Engineer: The target is an NLP/P60 protein from Frankiaceae, possibly a single domain of it: MWGAEGPRAFDCSGLVRYIYKQLGRSIPRVSNAQYGASQKIPKNAKQPGDLIFFGRPGSIHHVGIYAGNGMMWAAPHSGAVVRLQKVYTNNYLVGRIR

The starting binder is an antibody Fv: VH: EVQLVESGGVVVQPGGSLRLSCAASGFDFSDHAMSWVRQAPGKGLEWVSLILSPLGFSYYADSVKGRFTISRDNSKNSLYLQMSSLRAEDTALYYCASRDAGEEEEKGILIEVWGKGTTVTVSS VL: DIQMTQSPSSLSASVGDRVTITCQASQVQNLNLNWYQQKPGKAPKLLIYDRNKLQTGVPSRFSGSGSGTDFTFTISSLQPEDIATYYCQQIFGFILTFGPGTKVDIK

A model of the two together, with the target as the first chain:
Amino acid sequence: MWGAEGPRAFDCSGLVRYIYKQLGRSIPRVSNAQYGASQKIPKNAKQPGDLIFFGRPGSIHHVGIYAGNGMMWAAPHSGAVVRLQKVYTNNYLVGRIR
Amino acid sequence: EVQLVESGGVVVQPGGSLRLSCAASGFDFSDHAMSWVRQAPGKGLEWVSLILSPLGFSYYADSVKGRFTISRDNSKNSLYLQMSSLRAEDTALYYCASRDAGEEEEKGILIEVWGKGTTVTVSS
Amino acid sequence: DIQMTQSPSSLSASVGDRVTITCQASQVQNLNLNWYQQKPGKAPKLLIYDRNKLQTGVPSRFSGSGSGTDFTFTISSLQPEDIATYYCQQIFGFILTFGPGTKVDIK
């Protein structure tokens, strides 16, 4: 079960960085910086692997990885591990790392 | 030494189906995104598909969406491309591709190691 | 998908000439653009990564530059072994796109 880049973290920002490492790409480690590095994607154009950011620009506090069909990989709360769950709110931003 | 060996390319009729395989060795296959890239005779390179290891996300060029399915079996170090509804324009040499296994620093390179390819011919 | 163009589609130059190839992306600006060489009958070989970084073992006569949607690949002094087709390639998200290629010959 993925949390961060190791067993201690509780959002997807580390998993995002690990996935991009498979592509040979180095990207920022923390979710707010990942948002800054992203092209902003309209919600209706999101694809599996796109990032779901929670918070405001400059103050992103959570990131999930869209899995398609209204689902994402994310921690359900602080202190939880990343798991597949529904996108229960429409208060989010979508990014795709440039 | 990293090796990628493609197989399964044959002559097939239009509308037919075919499954390509790629056997990987010399690296930890489960840690690598894998790609298929094709090249029609006398033409340029065309990326076909990519599959990630964790989460299993797969991605396709517009030209093959809905007809091709990429998959992997990490226990067998194998990559697959299931092709269906084949057309003459799918005739190509199909390469399996990955980044170099020994890379510790991220260089922004997705496709660095190539197999020799397997030829698919779609002909009546 | 992103469209890539390359100019010229083919060229002939003499040994020792400076060769310049350009690549243009249709929309997405990024720094993660690569250049590949493919000799007849062979698999492609990565030469330049991340726009301007030379892959290990690649001669220094090869270089890359550019930003935004416009990128340049240069062979400072063309050698006989550089007869090949050269492709730019970019990645955005998880979608890869190759340019159409530039065929380089000696004459």

Where do they meet?

Analyst: Around the target helix carrying Y18, Q22 and L23, the following G24–S26 loop, and a patch including P48, G49 and W73. The heavy chain's three CDR loops and the light chain's third make the contacts. Binder residues are marked HC or LC, unmarked residues are the target's, and numbering is sequential along each chain. All structures and changes in binding here are computed, not measured.

Engineer: What does HC F57→Y do in CDR-H2?

Analyst: It ranks worse than the start and is dropped. Phenylalanine lies against P48, G49, I65 and A67, whereas tyrosine only grazes W73, and HC Y59 loses its packing with P48. A hydroxyl on that rigid ring may fit poorly against this nonpolar patch.

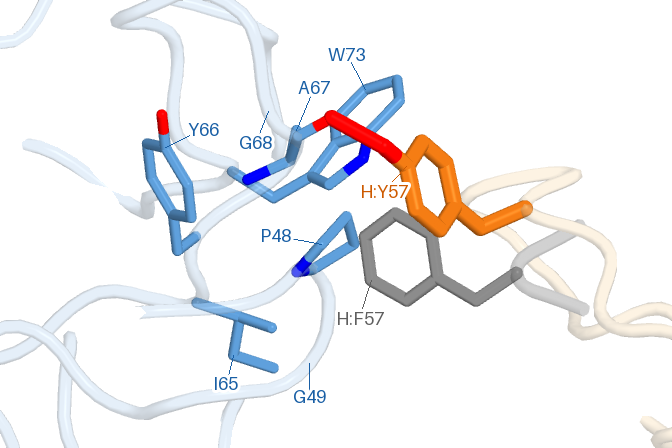
HC F57→Y near P48, I65 and W73, with the old side chain gray, the new one orange and target residues blue. The close-ups each come from a single predicted structure, whose polar contacts are dashed; the description keeps to bonds found in a majority of the models.

Engineer: And HC A33→G in CDR-H1 with HC G108→L in CDR-H3?

Analyst: This variant ranks better and becomes the best design so far. HC 108 trades a backbone hydrogen bond with G24 for leucine packing against S26, while HC 33, now without its methyl, brushes Q22 but no longer L23. Added packing and extra room by the helix could both help, but this comparison cannot separate them.

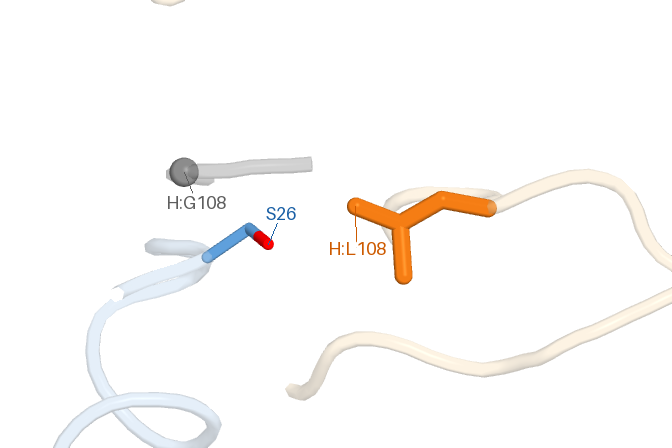
HC G108→L beside S26, with the old binder overlaid on the new pose.

Engineer: What about HC L50→I and HC S53→Y, both in CDR-H2?

Analyst: The ranking hardly moves, so neither is kept. Isoleucine loosens the contact with L23, while tyrosine preserves the backbone hydrogen bond to Q22 and adds packing against Y18. HC R99 also stops packing against L23 and G24, so gains and losses may cancel.

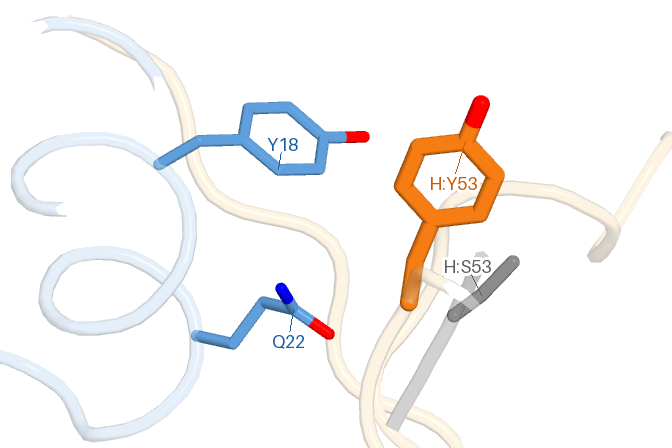
HC S53→Y beside Y18 and Q22, overlaid in the new pose.

Engineer: Suppose HC F57→L comes with HC D100→F in CDR-H3.

Analyst: By the model, binding is about as likely, and both are left behind. Leucine retains only W73 from the patch the ring covered. The new phenylalanine rests against K21 and Q22, which aspartate scarcely reached, perhaps making up the difference.

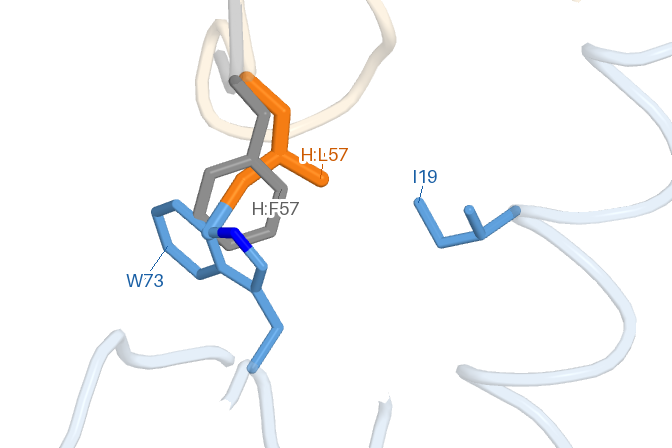
HC F57→L near I19 and W73, overlaid in the new pose.

Engineer: How does HC A101→L fare in CDR-H3?

Analyst: It is more likely to bind, by the model, and is carried forward. Alanine's backbone hydrogen bond and packing with K21 survive, and leucine also reaches G24, R25 and S26. The longer side chain probably helps by covering the target loop without disturbing that anchor.

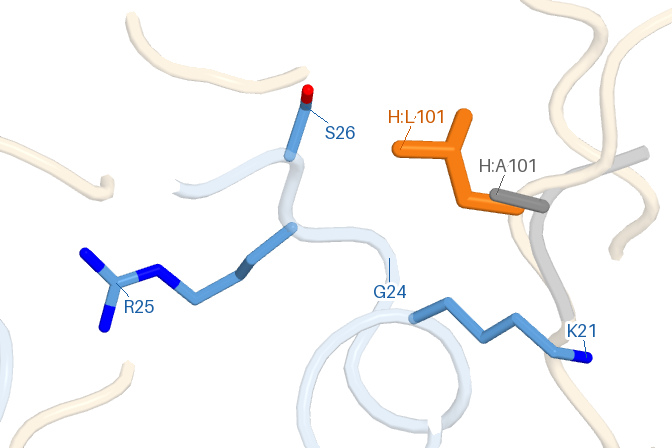
HC A101→L with K21, G24, R25 and S26.

Engineer: What happens with a charge, HC F57→E?

Analyst: It ranks about level with the best design so far and is not adopted. Glutamate leaves the P48 patch for W73, while LC N32 gains a hydrogen bond to the L23 backbone. Losing that patch seems tolerable, so it cannot alone explain tyrosine's result.

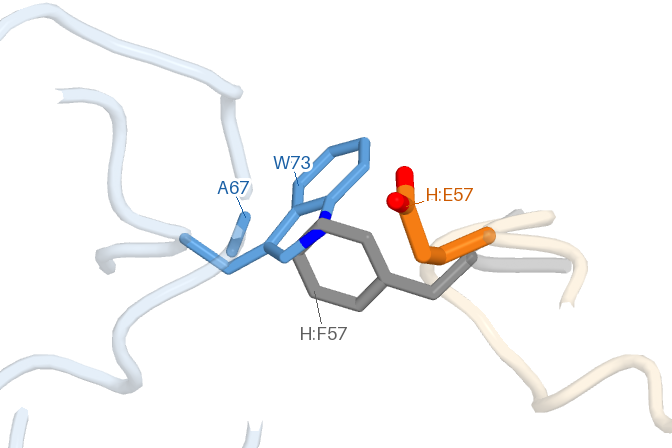
HC F57→E near A67 and W73, overlaid in the new pose.

Engineer: And the reversal HC G33→A?

Analyst: That ranks worse, so glycine stays. Alanine gains packing and a backbone hydrogen bond with Q22, but the pose shifts, costing HC L50 its contact with L23 and HC R99 its hydrogen bond there. This isolates a benefit of glycine, plausibly room for the helix to settle.

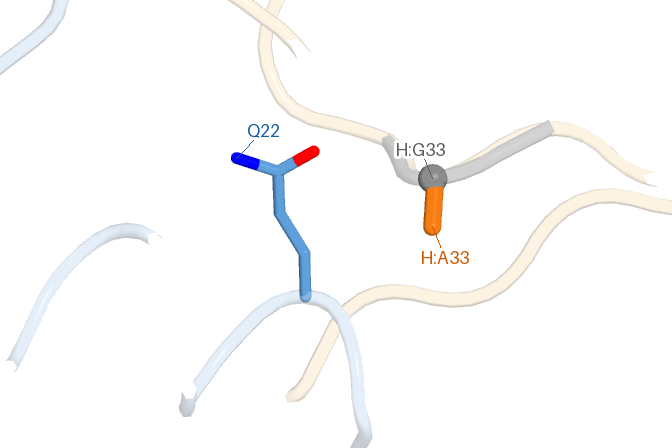
HC G33→A beside Q22, overlaid in the new pose.

Engineer: What of HC L52→Q in CDR-H2?

Analyst: The rank is essentially unchanged, and leucine remains. Packing moves from Q22 to I19 on the same helix, suggesting that a flexible polar side chain of similar size also fits.

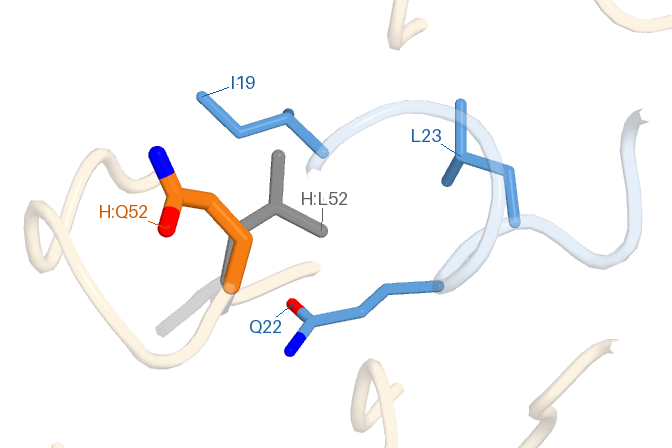
HC L52→Q with I19, Q22 and L23.

Engineer: How about HC L55→D in CDR-H2 with LC F94→W in CDR-L3?

Analyst: The pair ranks far worse and is discarded. Beforehand, HC L55 lies against W73, and LC F94 sits among I19, Y20, L23 and G49. The variant cannot be placed reliably, so its contacts are unknown. Burying a charge or crowding in a larger ring could each be responsible.

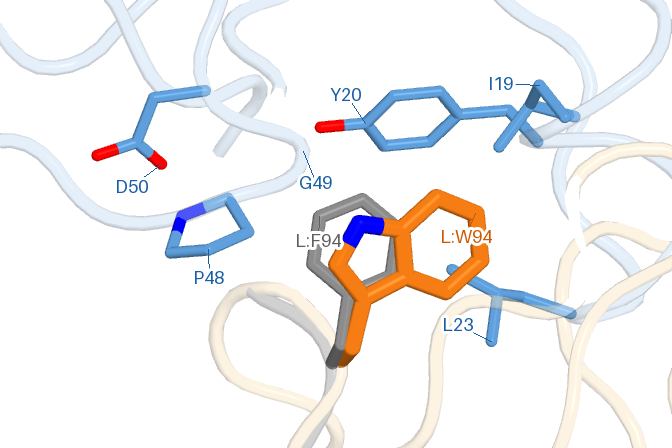
LC F94→W near I19, Y20, L23 and G49, with the variant overlaid on the earlier pose.

Engineer: What does an aromatic do, as in HC L52→Y?

Analyst: The model makes binding far less likely, so leucine stays again. Tyrosine keeps Q22 and adds L23, but HC L50 loses L23, HC R99 loses its hydrogen bond, and LC F94 loses Y20. Crowding by the ring is plausible, though the same losses were tolerated with HC F57→E, so they do not explain the drop.

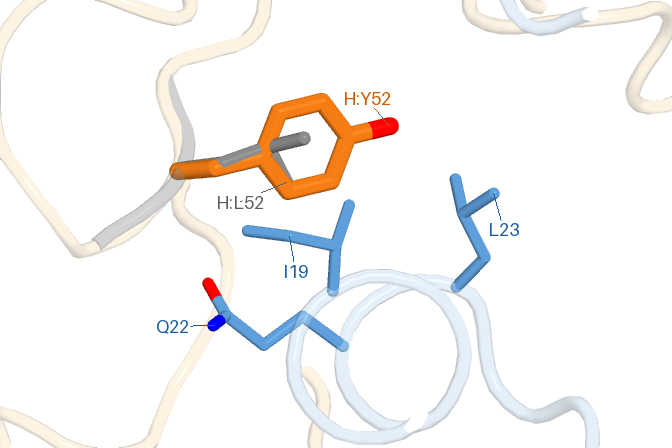
HC L52→Y with I19, Q22 and L23, overlaid in the new pose.

Engineer: And HC L50→Y together with HC R99→N in CDR-H3?

Analyst: This ranks far worse, and neither is retained. Leucine and arginine both contact L23, with arginine also bonding to its backbone and covering G24. No trustworthy pose emerges afterward. Tyrosine may be too bulky, asparagine too short, or both.

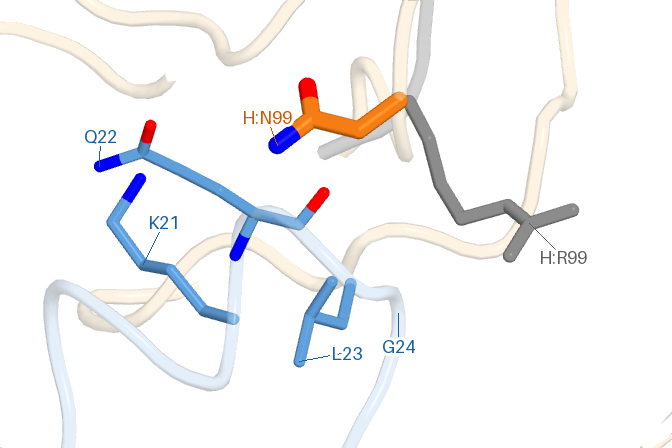
HC R99→N near L23 and G24, with the variant overlaid on the earlier pose.

Engineer: Does HC L55→V change anything?

Analyst: It ranks much the same and is not taken up. Valine still meets W73 and adds V82, so a smaller hydrophobic side chain appears sufficient beside that ring.

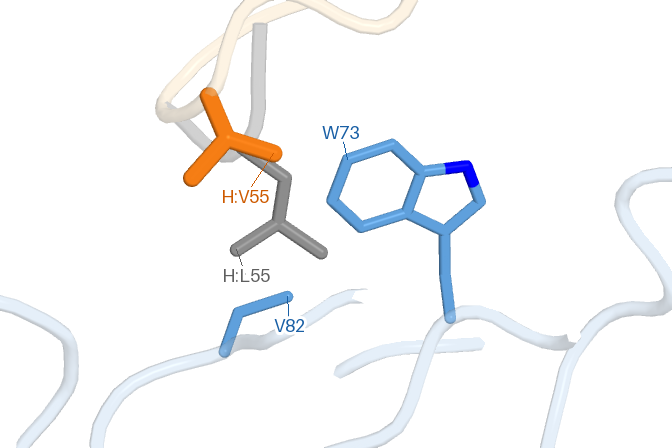
HC L55→V with W73 and V82, overlaid in the new pose.

Engineer: What about HC H32→Q in CDR-H1 plus HC R99→M?

Analyst: Binding is far less likely, by the model, and both are rejected. HC 32 only skims Q22 either way. Methionine keeps packing with L23, but its side chain cannot donate arginine's hydrogen bond. The pose moves, and HC L101 loses its backbone bond to K21. Removing arginine is a plausible cause, but neither mutation is isolated.

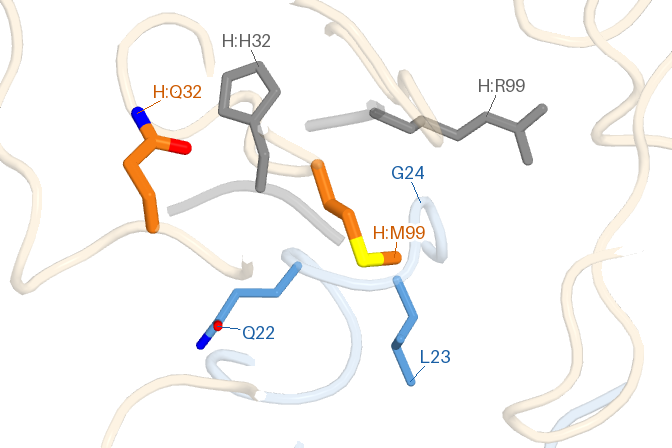
HC R99→M and HC H32→Q with Q22, L23 and G24.

Engineer: In CDR-L1, how does LC N32→L do?

Analyst: It ranks worse, leaving asparagine in place. Leucine keeps R25 and adds L23, while HC L50 loses L23 and HC R99 loses G24. A nonpolar group here may compete with the heavy chain for that surface.

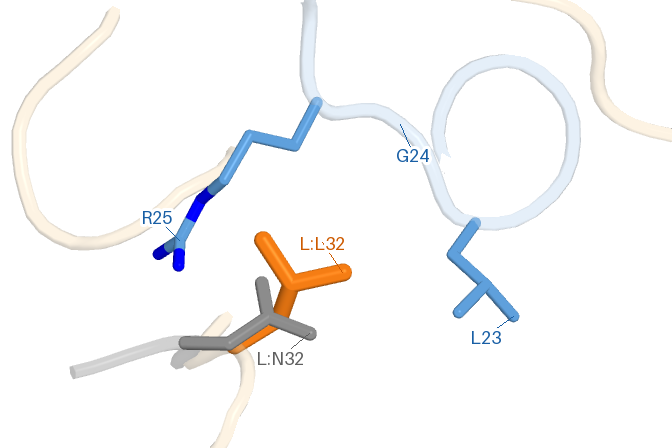
LC N32→L with L23, G24 and R25, overlaid in the new pose.

Engineer: And LC F92→L in CDR-L3?

Analyst: The ranking holds steady, and phenylalanine is retained. Packing against Q39 gives way to a glancing contact with Q47, which suggests this ring is not essential.

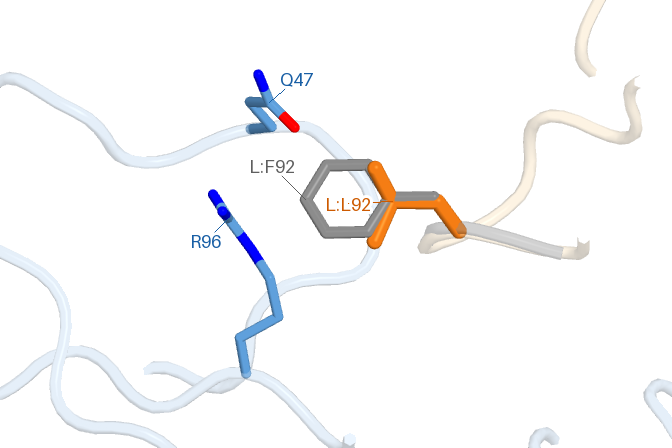
LC F92→L near Q47 and R96, overlaid in the new pose.

Engineer: What follows from LC Q29→G in CDR-L1 and LC Y49→N in the framework?

Analyst: A worse ranking, so both are set aside. Glycine gives up most of the contact with R98, while LC 49 hardly reaches G24 before or after. The pose shifts and LC N32 loses R25. Either smaller residue might remove support for the light chain's placement.

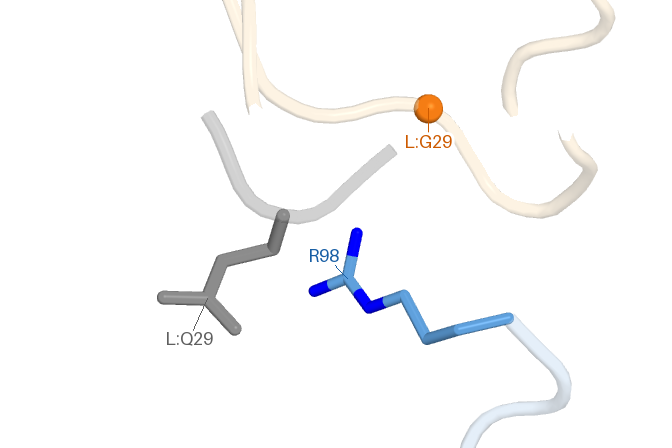
LC Q29→G beside R98, overlaid in the new pose.

Engineer: How about HC P54→V in CDR-H2?

Analyst: It ranks better, becoming the best design so far. Valine keeps Y18 and gives up W2. Nearby, HC D31 and HC S53 gain hydrogen bonds to Q22 and HC L52 meets I19, although HC D100 loses its salt bridge with K21. Removing proline's backbone constraint may let the loop fit the helix more closely.

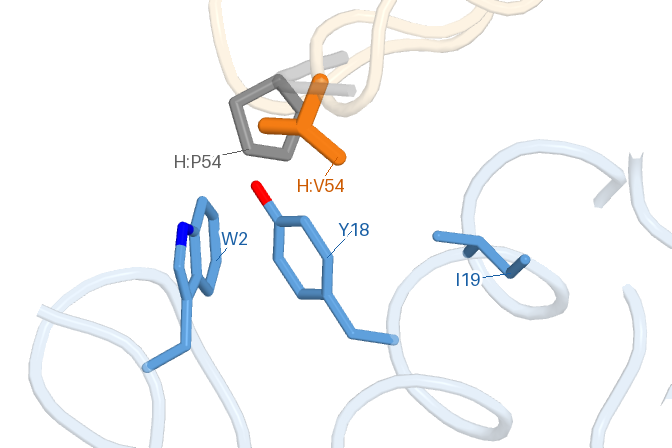
HC P54→V with W2, Y18 and I19.

Engineer: And LC N30→V in CDR-L1?

Analyst: By the model it is about equally likely to bind, so asparagine stays. Faint contacts with R25 and R98 dwindle to R98 alone. LC L31 gains packing and a backbone bond with R98, perhaps offset by HC D31 losing its bond to Q22.

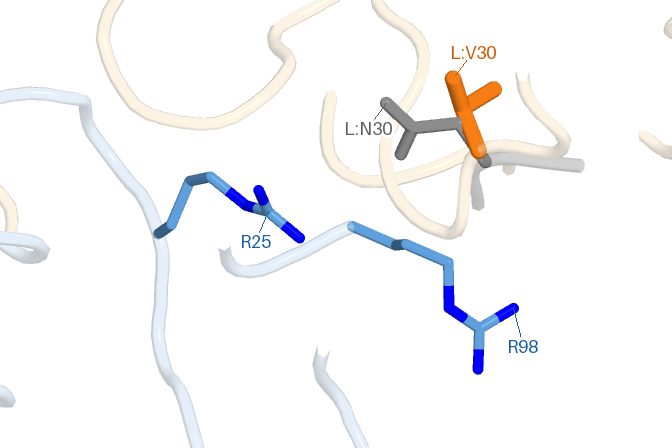
LC N30→V near R25 and R98.

Engineer: Which design is best overall?

Analyst: The one carrying HC A33→G, HC P54→V, HC A101→L and HC G108→L. It ranks far better than the start, with a confidently predicted interface: VH: EVQLVESGGVVVQPGGSLRLSCAASGFDFSDHGMSWVRQAPGKGLEWVSLILSVLGFSYYADSVKGRFTISRDNSKNSLYLQMSSLRAEDTALYYCASRDLGEEEEKLILIEVWGKGTTVTVSS VL: DIQMTQSPSSLSASVGDRVTITCQASQVQNLNLNWYQQKPGKAPKLLIYDRNKLQTGVPSRFSGSGSGTDFTFTISSLQPEDIATYYCQQIFGFILTFGPGTKVDIK

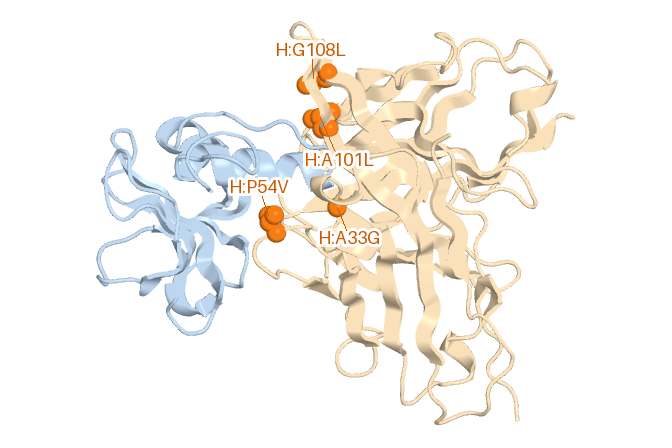
The final complex, with the target pale blue, the binder pale orange and side chains that differ from the start as orange spheres.

Engineer: What does this target want from a binder?

Analyst: The predictions favor nonpolar packing around the Y18–L23 helix from HC L50, HC L52, HC V54 and LC F94, with HC D31 and HC S53 hydrogen bonding to Q22. They favor glycine at HC 33 and a leucine at HC 101 spanning K21 and the following loop. Arginine at HC 99, bonding to the L23 backbone, looks worth preserving, though it only changes alongside other mutations. HC L108's own contribution is unresolved. Leucine or valine suits HC 55 beside W73, and HC 57 and LC 92 allow some variation.

The predictions disfavor tyrosine at HC 52 or HC 57 and leucine at LC 32. Less certainly, the paired mutations argue against charge at HC 55, larger residues at HC 50 or LC 94, and trimming LC 29 and LC 49 together. Overall, they favor extending coverage along the target loop while leaving the crowded surroundings of L23 undisturbed.